# A minibinder interface on a Nocardia DUF4254 protein

The surface covered by the binder on the DUF4254 domain-containing protein from Nocardia was largely helical, with aromatic and aliphatic side chains bordered by arginines, acidic residues and a tryptophan-bearing loop. The 77-residue minibinder met it mainly through helices 2 and 3. All structures and binding outcomes described here were computational predictions, and none was measured experimentally.

Target sequence: MDEFVPPTALQRFRTGHEAGVARQIALPSARELVSALFGRHVAAHPLSRWACQLADLHDPQADPGHVSAAQICDLVHEIDLWIELHVPQHRLGAALHTETLGTVIDHIAATQNRIHAELSGWHGSDCPPLRAAWHRLAELVDSYDDLVHDVVRGVRRLPAPARGG

Starting binder sequence: MDFAKALAAFAAAGDSDAESKVEAARVAKFARSMAKDFFEEHGDHSPHHPHHHSHDTIDFLAMLLPAQLLEILKKRK

Here is the predicted structure of the unmutated complex.
């Protein structure tokens, strides 16, 4: 039962795969996304970079008078356009997932930002909001990996990007 | 590596004084508590439930937490 999705390394083409073998493009694992969000390594994958930008927009110290909701929607849309362009959506009876991948990644980024904020105020005692956010991140990590696994296999498909924003 | 052993090593490597060692032990205890709560809440104690990636997720996040807490505490100076 060791069917871990190994990290793929078939990125010798900077075109991000032509249509041929590119029917399966490497998507980052949730581990890669989360590690980049926590600053453990430089985000190389575009999705990881967008996740970091989303986390910055969830920062409660964002510019005054700046409503990040529109910018968050724009980034989610960019992610979803990238997915539509680079990730084939097989229609072999695939179940339609309720959220776009950009929205799922936004949930991860927001939860990481919440964890960072709670950690910044933590000082050695139990912190139920931190505990809740950490558990939510774990749920999101598992859900993301399952979703990506199913999408790559054609078992699930993602909703189309929202048009026009 | 067993995350419980990693947390114990983190607590034992507490800095120069007794207060720093107490703080490191609290960080390790808290991180362990969060990992255990996640396993009890989302993991399945029966053998027919969540697949191996749920355990990998618990391990991954449990190893991240002490590092993140230490980073935050260092920034406070």
């Amino acid at each position: 039962m060791d069917e871990f999705v190994p990290p793929t390394a078939l990125q010798r083409f900077r075109t991000g795969h032509e249509a041929g073998v590119a029917r399966q493009i490497a998507l980052p694992s949730a581990r890669e996304l989360v590690s980049a969000l926590f600053g453990r390594h430089v985000a190389a994958h575009p999705l990881s970079r967008w996740a970091c930008q989303l986390a910055d927009l969830h920062d409660p110290q964002a510019d005054p008078g700046h409503v990040s909701a529109a910018q968050i929607c724009d980034l989610v849309h960019e992610i979803d356009l990238w997915i539509e362009l680079h990730v084939p959506q097989h229609r072999l009876g695939a179940a339609l997932h309720t959220e776009t991948l950009g929205t799922v990644i936004d949930h991860i980024a927001a939860t990481q930002n919440r964890i960072h904020a709670e950690l910044s105020g933590w000082h050695g005692s139990d912190c139920p909001p931190l505990r809740a956010a950490w558990h939510r991140l774990a749920e999101l990590v598992d859900s993301y990996d399952d979703l990506v696994h199913d999408v790559v296999r054609g078992v699930r498909r993602l909703p189309a990007p929202a048009r026009g924003g | 590596m067993d995350f419980a052993k990693a947390l114990a090593a983190f607590a034992a490597a507490g800095d120069s004084d007794a207060e720093s060692k107490v703080e490191a032990a609290r960080v390790a205890k808290f991180a362990r508590s969060m990992a255990k709560d996640f396993f009890e809440e989302h993991g399945d104690h029966s053998p027919h439930h969540p697949h191996h990636h749920s355990h990998d997720t618990i391990d991954f996040l449990a190893m991240l937490l002490p590092a993140q807490l230490l980073e935050i505490l260092k920034k406070r100076k």

Each mutant carried one substitution in the binder and was compared with the reference, the best design up to that point, from which it was made.

## Helix 3 beside target Phe38 and Arg40

Leu64 to Glu replaced a side chain that lay against target Phe38 and Arg40. The substitution was expected to improve binding and was carried forward. Glu64 kept the Phe38 contact, reached target Trp134 and formed a salt bridge with Arg40, suggesting that an acid suited this basic edge. Elsewhere, binder His42 gained a hydrogen bond to target His135, while binder Thr57 lost one to target Asp142.

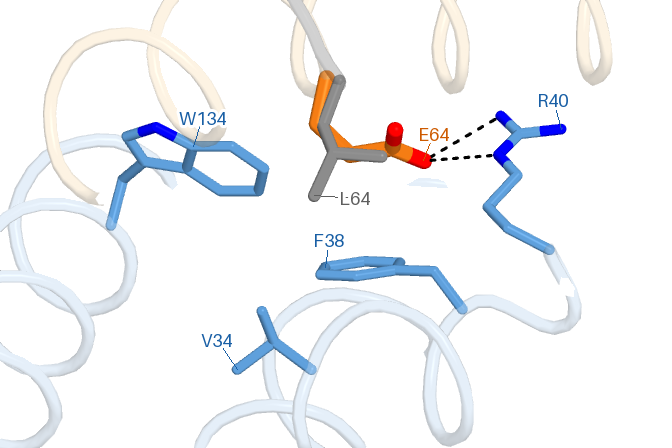
Leu64 to Glu, with the old side chain in gray, the new one in orange, and target Val34, Phe38, Arg40 and Trp134 in blue. Throughout, dashed lines are the polar contacts of just the one model drawn; a bond that most other predictions lack is treated as absent in the text.

Gln68 to Glu altered a residue touching target Phe38 and Leu119. Its predicted effect was strongly unfavorable for binding. The mutant could not be placed reliably, perhaps because burying a charge between nonpolar residues was costly.

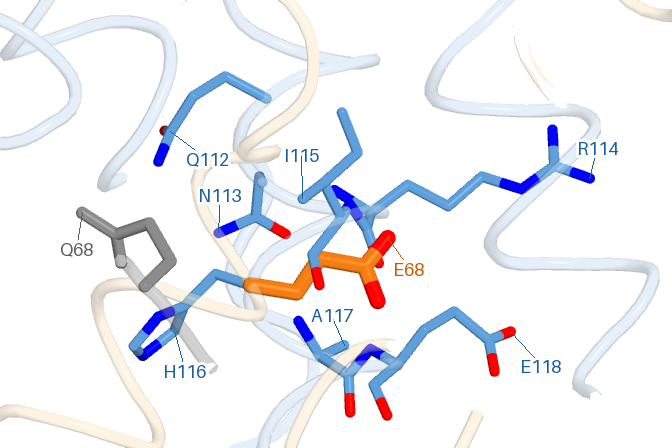
Gln68 to Glu, overlaid on the earlier pose, with target Gln112 through Glu118.

Glu71 to Ser replaced another salt-bridge partner of target Arg40. For this mutant, modelled binding was essentially unaffected, and the reference was retained. Ser71 made no persistent target contact, so the bridge probably contributed little.

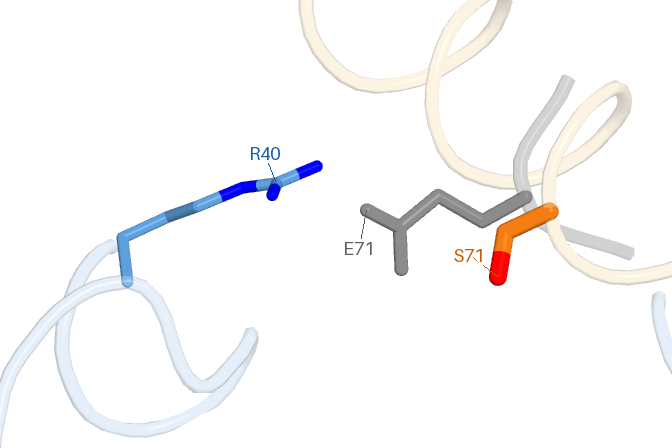
Glu71 to Ser, with target Arg40.

## Helix 2 against the target loop

Phe30 to Ile removed a ring resting on target Trp122, Asp126 and Leu130. With this substitution, the modelled binder appeared to bind less tightly. Ile30 found no stable contact, and the binder shifted, bringing its Phe3 and Met34 against Trp122. The smaller, branched side chain apparently could not fill the ring's place.

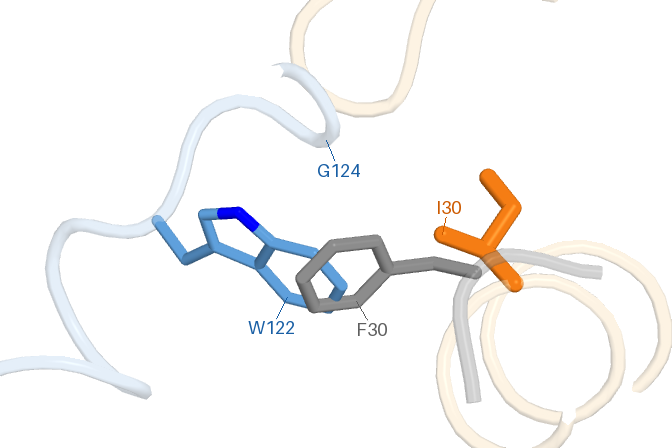
Phe30 to Ile, with the old binder overlaid on the new pose beside target Trp122 and Gly124.

Arg26 to Lys shortened a side chain that contacted target Gly124. Predicted affinity decreased relative to the reference. Lys26 did not engage the target consistently, and binder His42 lost its contacts with target His135 and Ala138. Positive charge alone seemed insufficient here.

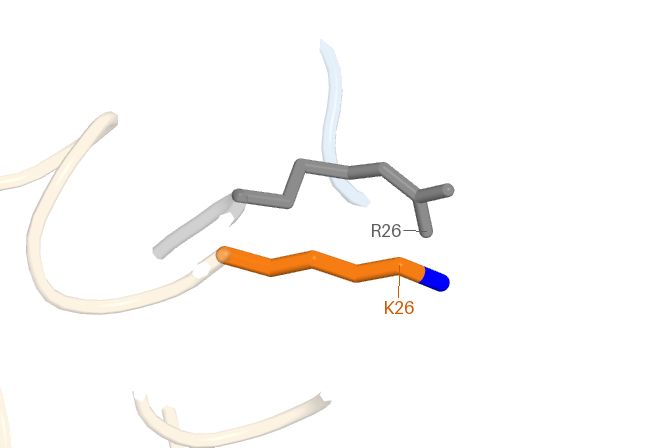
Arg26 to Lys, with the old binder overlaid on the new pose.

## The nonpolar center and its margins

Phe60 to Asp replaced a ring lying across target Arg31, Val34 and Ser35. The substitution was expected to weaken binding greatly. No dependable complex emerged, plausibly because a short acid could not cover that helical surface, even with an arginine nearby.

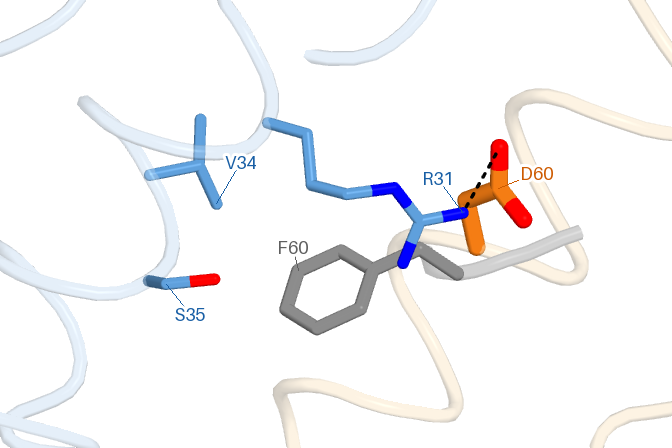
Phe60 to Asp, with target Arg31, Val34 and Ser35.

Leu65 to Ala trimmed a side chain touching target Trp134. The computed effect on binding was highly unfavorable. The binder's position became uncertain, and the lost bulk may have left a cavity at the interface or within the binder.

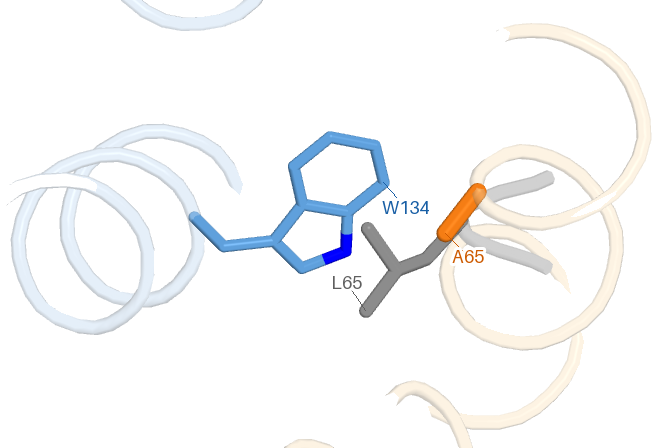
Leu65 to Ala, with target Trp134.

Glu64 to Asp shortened the acid that paired with target Arg40 and touched target Phe38 and Trp134. Here, predicted binding suffered severely. No reliable arrangement was obtained, but glutamate's extra methylene was probably needed to cover the aromatic residues while reaching the arginine.

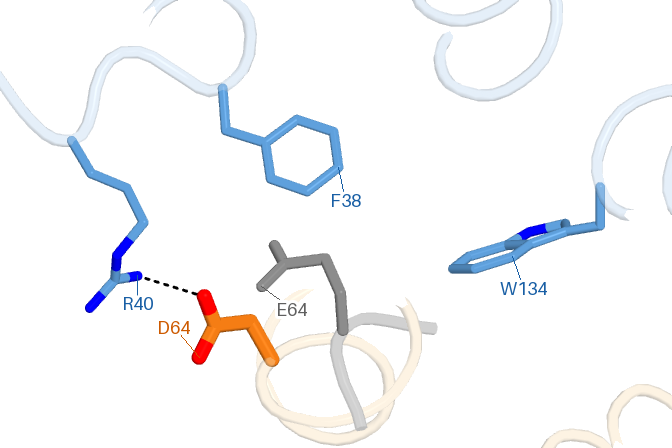
Glu64 to Asp, with target Phe38, Arg40 and Trp134.

Asp37 to Arg reversed the charge of a residue that only grazed target Arg131 and His135. With it, the binder appeared in the prediction to bind far less tightly, and its placement was unresolved. The slight original contacts did not explain so large a loss, although repulsion from Arg131 was a possible cause.

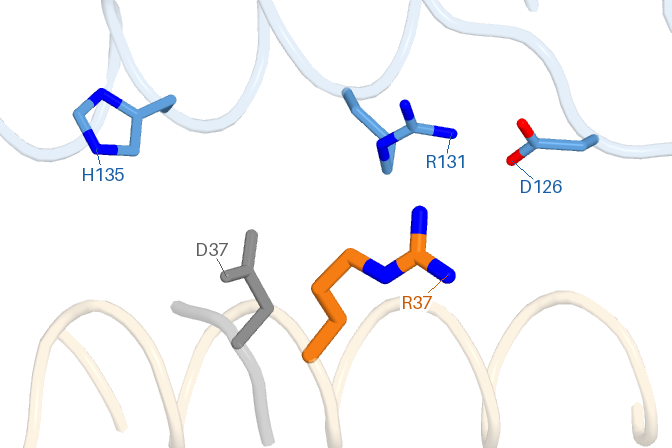
Asp37 to Arg, with target Asp126, Arg131 and His135.

Phe30 to Asp put an acid where the ring had met target Trp122, Asp126 and Leu130. Computed affinity fell sharply against the reference, and no trustworthy pose was found. As with isoleucine, aromatic packing was presumably lost, and repulsion from Asp126 may have added to the cost.

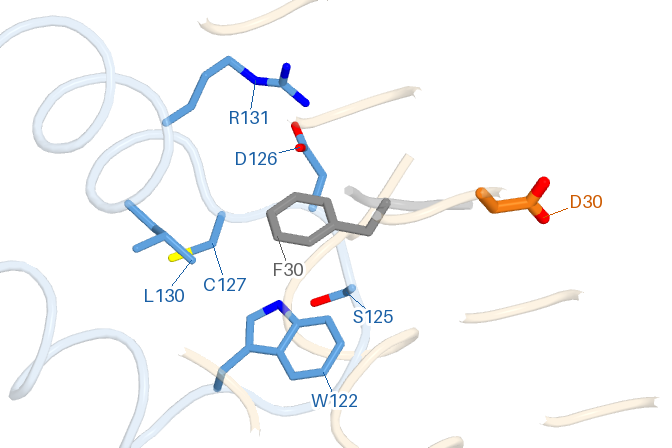
Phe30 to Asp, overlaid on the earlier pose, with target Trp122, Asp126, Leu130 and Arg131.

Thr57 to Phe enlarged a residue in contact with target Ala30 and Val141. This substitution was expected to weaken binding. The complex was poorly defined, possibly because the ring crowded a space suited to a small side chain.

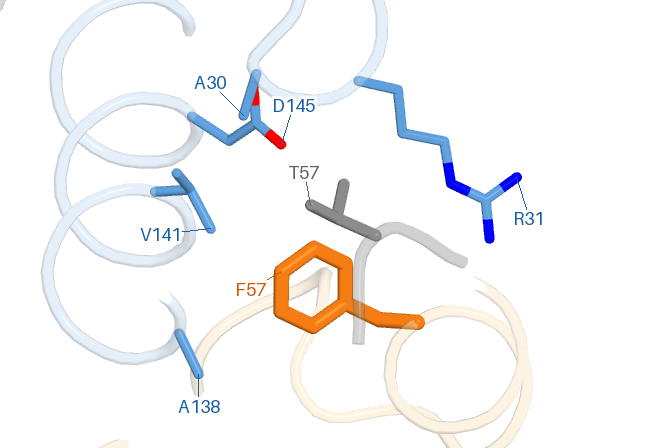
Thr57 to Phe, with target Ala30, Arg31, Ala138, Val141 and Asp145.

Arg26 to Leu made the residue beside target Gly124 nonpolar. The predicted effect was unfavorable for binding, and the mutant had no well-determined position. Together with the lysine result, this suggested a role for arginine's reach or its flat guanidinium group.

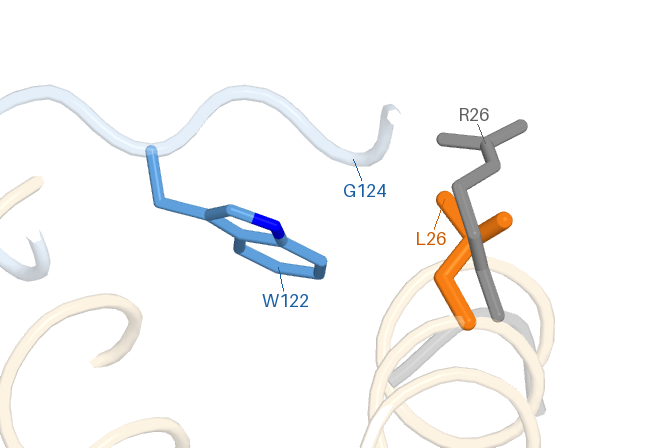
Arg26 to Leu, with target Trp122 and Gly124.

Gln68 to Ile exchanged the amide next to target Phe38 and Leu119 for a branched hydrocarbon. In this case, modelled binding suffered greatly, and the binding geometry was left in doubt. Since neither an acid nor a nonpolar residue served, glutamine's shape and neutral hydrogen-bonding group may both have mattered.

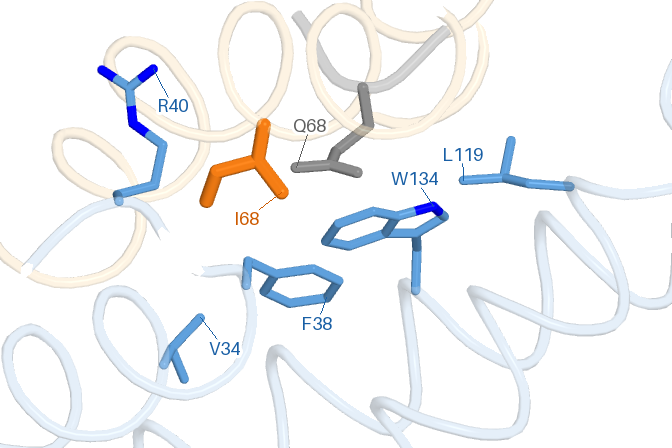
Gln68 to Ile, with target Val34, Phe38, Arg40, Leu119 and Trp134.

Glu71 to Met removed the charge paired with target Arg40. With methionine, the binder was predicted to bind less tightly and could not be positioned with certainty. Because serine had been tolerated, a long nonpolar group at this polar edge was a likelier cause than the missing salt bridge.

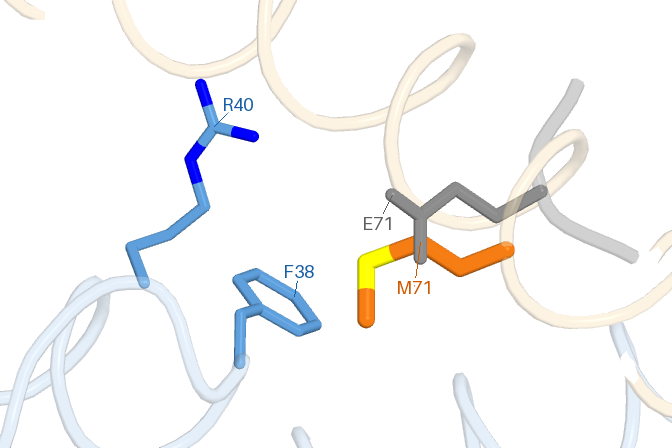
Glu71 to Met, with target Phe38 and Arg40.

Arg76 to Lys changed a residue that hydrogen-bonded to the backbone of target Ser120 and Trp122. Predicted affinity decreased compared with the reference. Lys76 only brushed Ser120, suggesting that its single amine could not reproduce arginine's spread of hydrogen-bond donors.

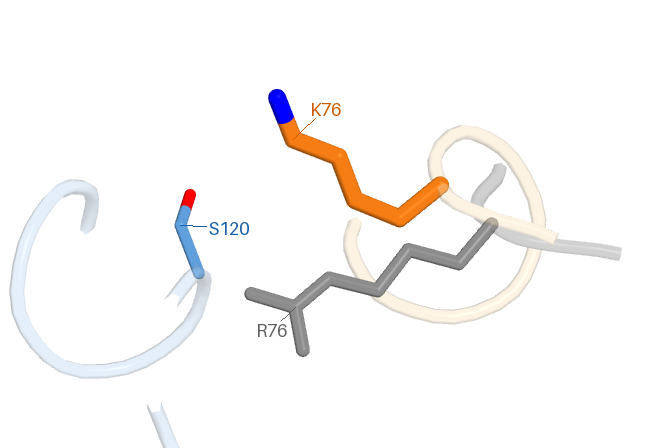
Arg76 to Lys, with the old binder overlaid on the new pose beside target Ser120.

## The flanks of helices 2 and 3

Binder Phe38 to Tyr added a hydroxyl to a ring resting against target Trp134 and Ala138. The substitution was expected to improve binding greatly, and this mutant became the reference. Tyr38 lay along target His135, Ala138 and Glu139 and hydrogen-bonded to target Asp142 and the Ala138 backbone. These interactions probably outweighed the hydrogen bonds lost by binder His42 and Ser54.

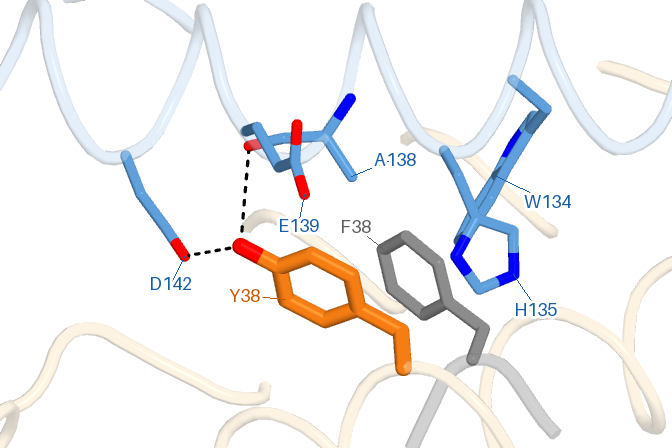
Binder Phe38 to Tyr, with target Trp134, His135, Ala138, Glu139 and Asp142.

Val27 to Ala reduced a side chain touching target Leu119 and Trp122. The computed effect was favorable for binding, and the substitution was kept. Ala27 retained only the Trp122 contact, while binder Ile58 and Leu65 left target Trp134 and binder Gln68 left Leu119. These losses did not explain the gain, though a smaller residue may have eased the fit against the target loop.

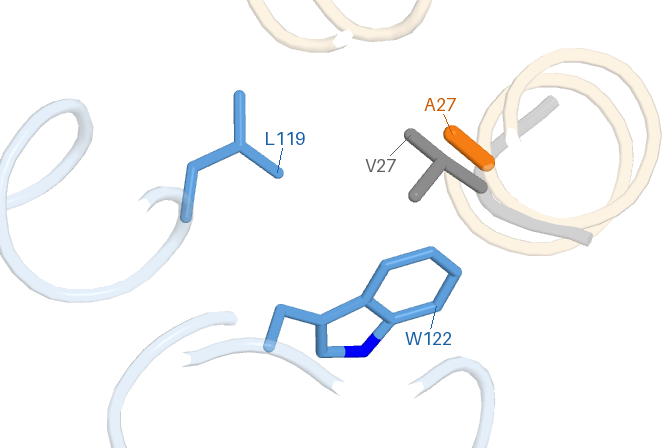
Val27 to Ala, with target Leu119 and Trp122.

Glu71 to Asp shortened an acid bridged to target Arg40. For this substitution, predicted binding was about the same, and the reference stood. Asp71 preserved the salt bridge, consistent with an edge position that accepted several polar side chains.

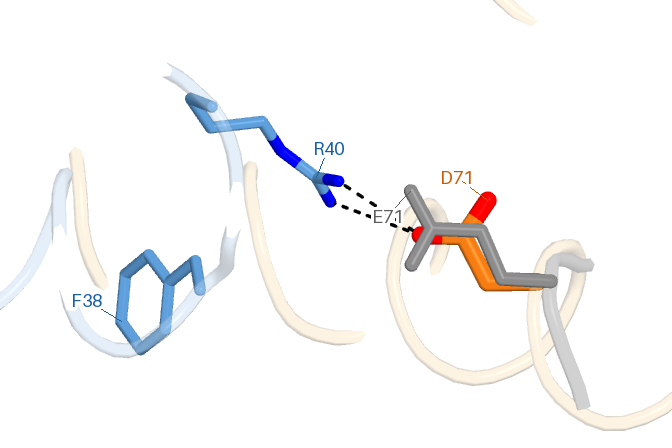
Glu71 to Asp, with target Phe38 and Arg40.

## The interface as a whole

The best design combined Leu64 to Glu, Phe38 to Tyr and Val27 to Ala, and was predicted to bind far better than the starting binder.

Final binder sequence: MDFAKALAAFAAAGDSDAESKVEAARAAKFARSMAKDYFEEHGDHSPHHPHHHSHDTIDFLAMELPAQLLEILKKRK

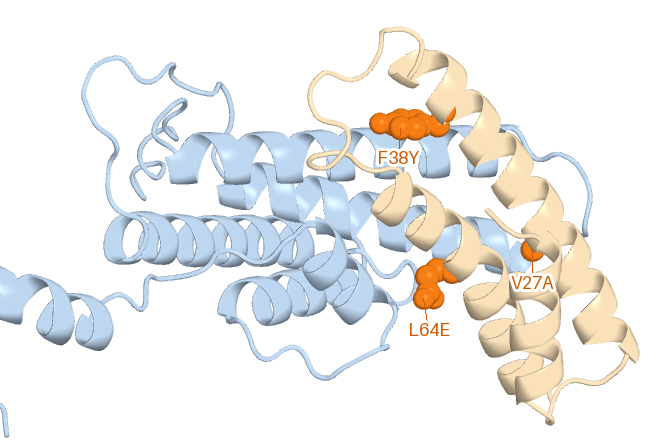
The final complex, with the target in pale blue, the binder in pale orange and the side chains differing from the start as orange spheres.

The predictions favored a binder that covered the target's nonpolar surface with large side chains: an aromatic ring at position 30 against target Trp122 and Leu130, another at 60 over target Val34, and leucine's bulk at 65. Binder Met34, Leu61, Leu69 and Ile72 also lined this surface but were not varied. Small residues were preferred at positions 27 and 57.

Around that center, the predictions favored closely matched polar groups. These were tyrosine at 38 to reach target Asp142, glutamate at 64 for target Arg40, and arginines at 26 and 76 beside the target loop. Aspartate at 37 and glutamine at 68 were also preferred, and in the final complex they paired with target Arg131 and Gln112, respectively. Position 71 accepted glutamate, aspartate or serine, but methionine was disfavored. The predicted liabilities were acids in place of the nonpolar anchors at 30 and 60, a positive charge facing target Arg131, a bulky ring at 57, and shorter side chains of the same charge at 26, 64 and 76.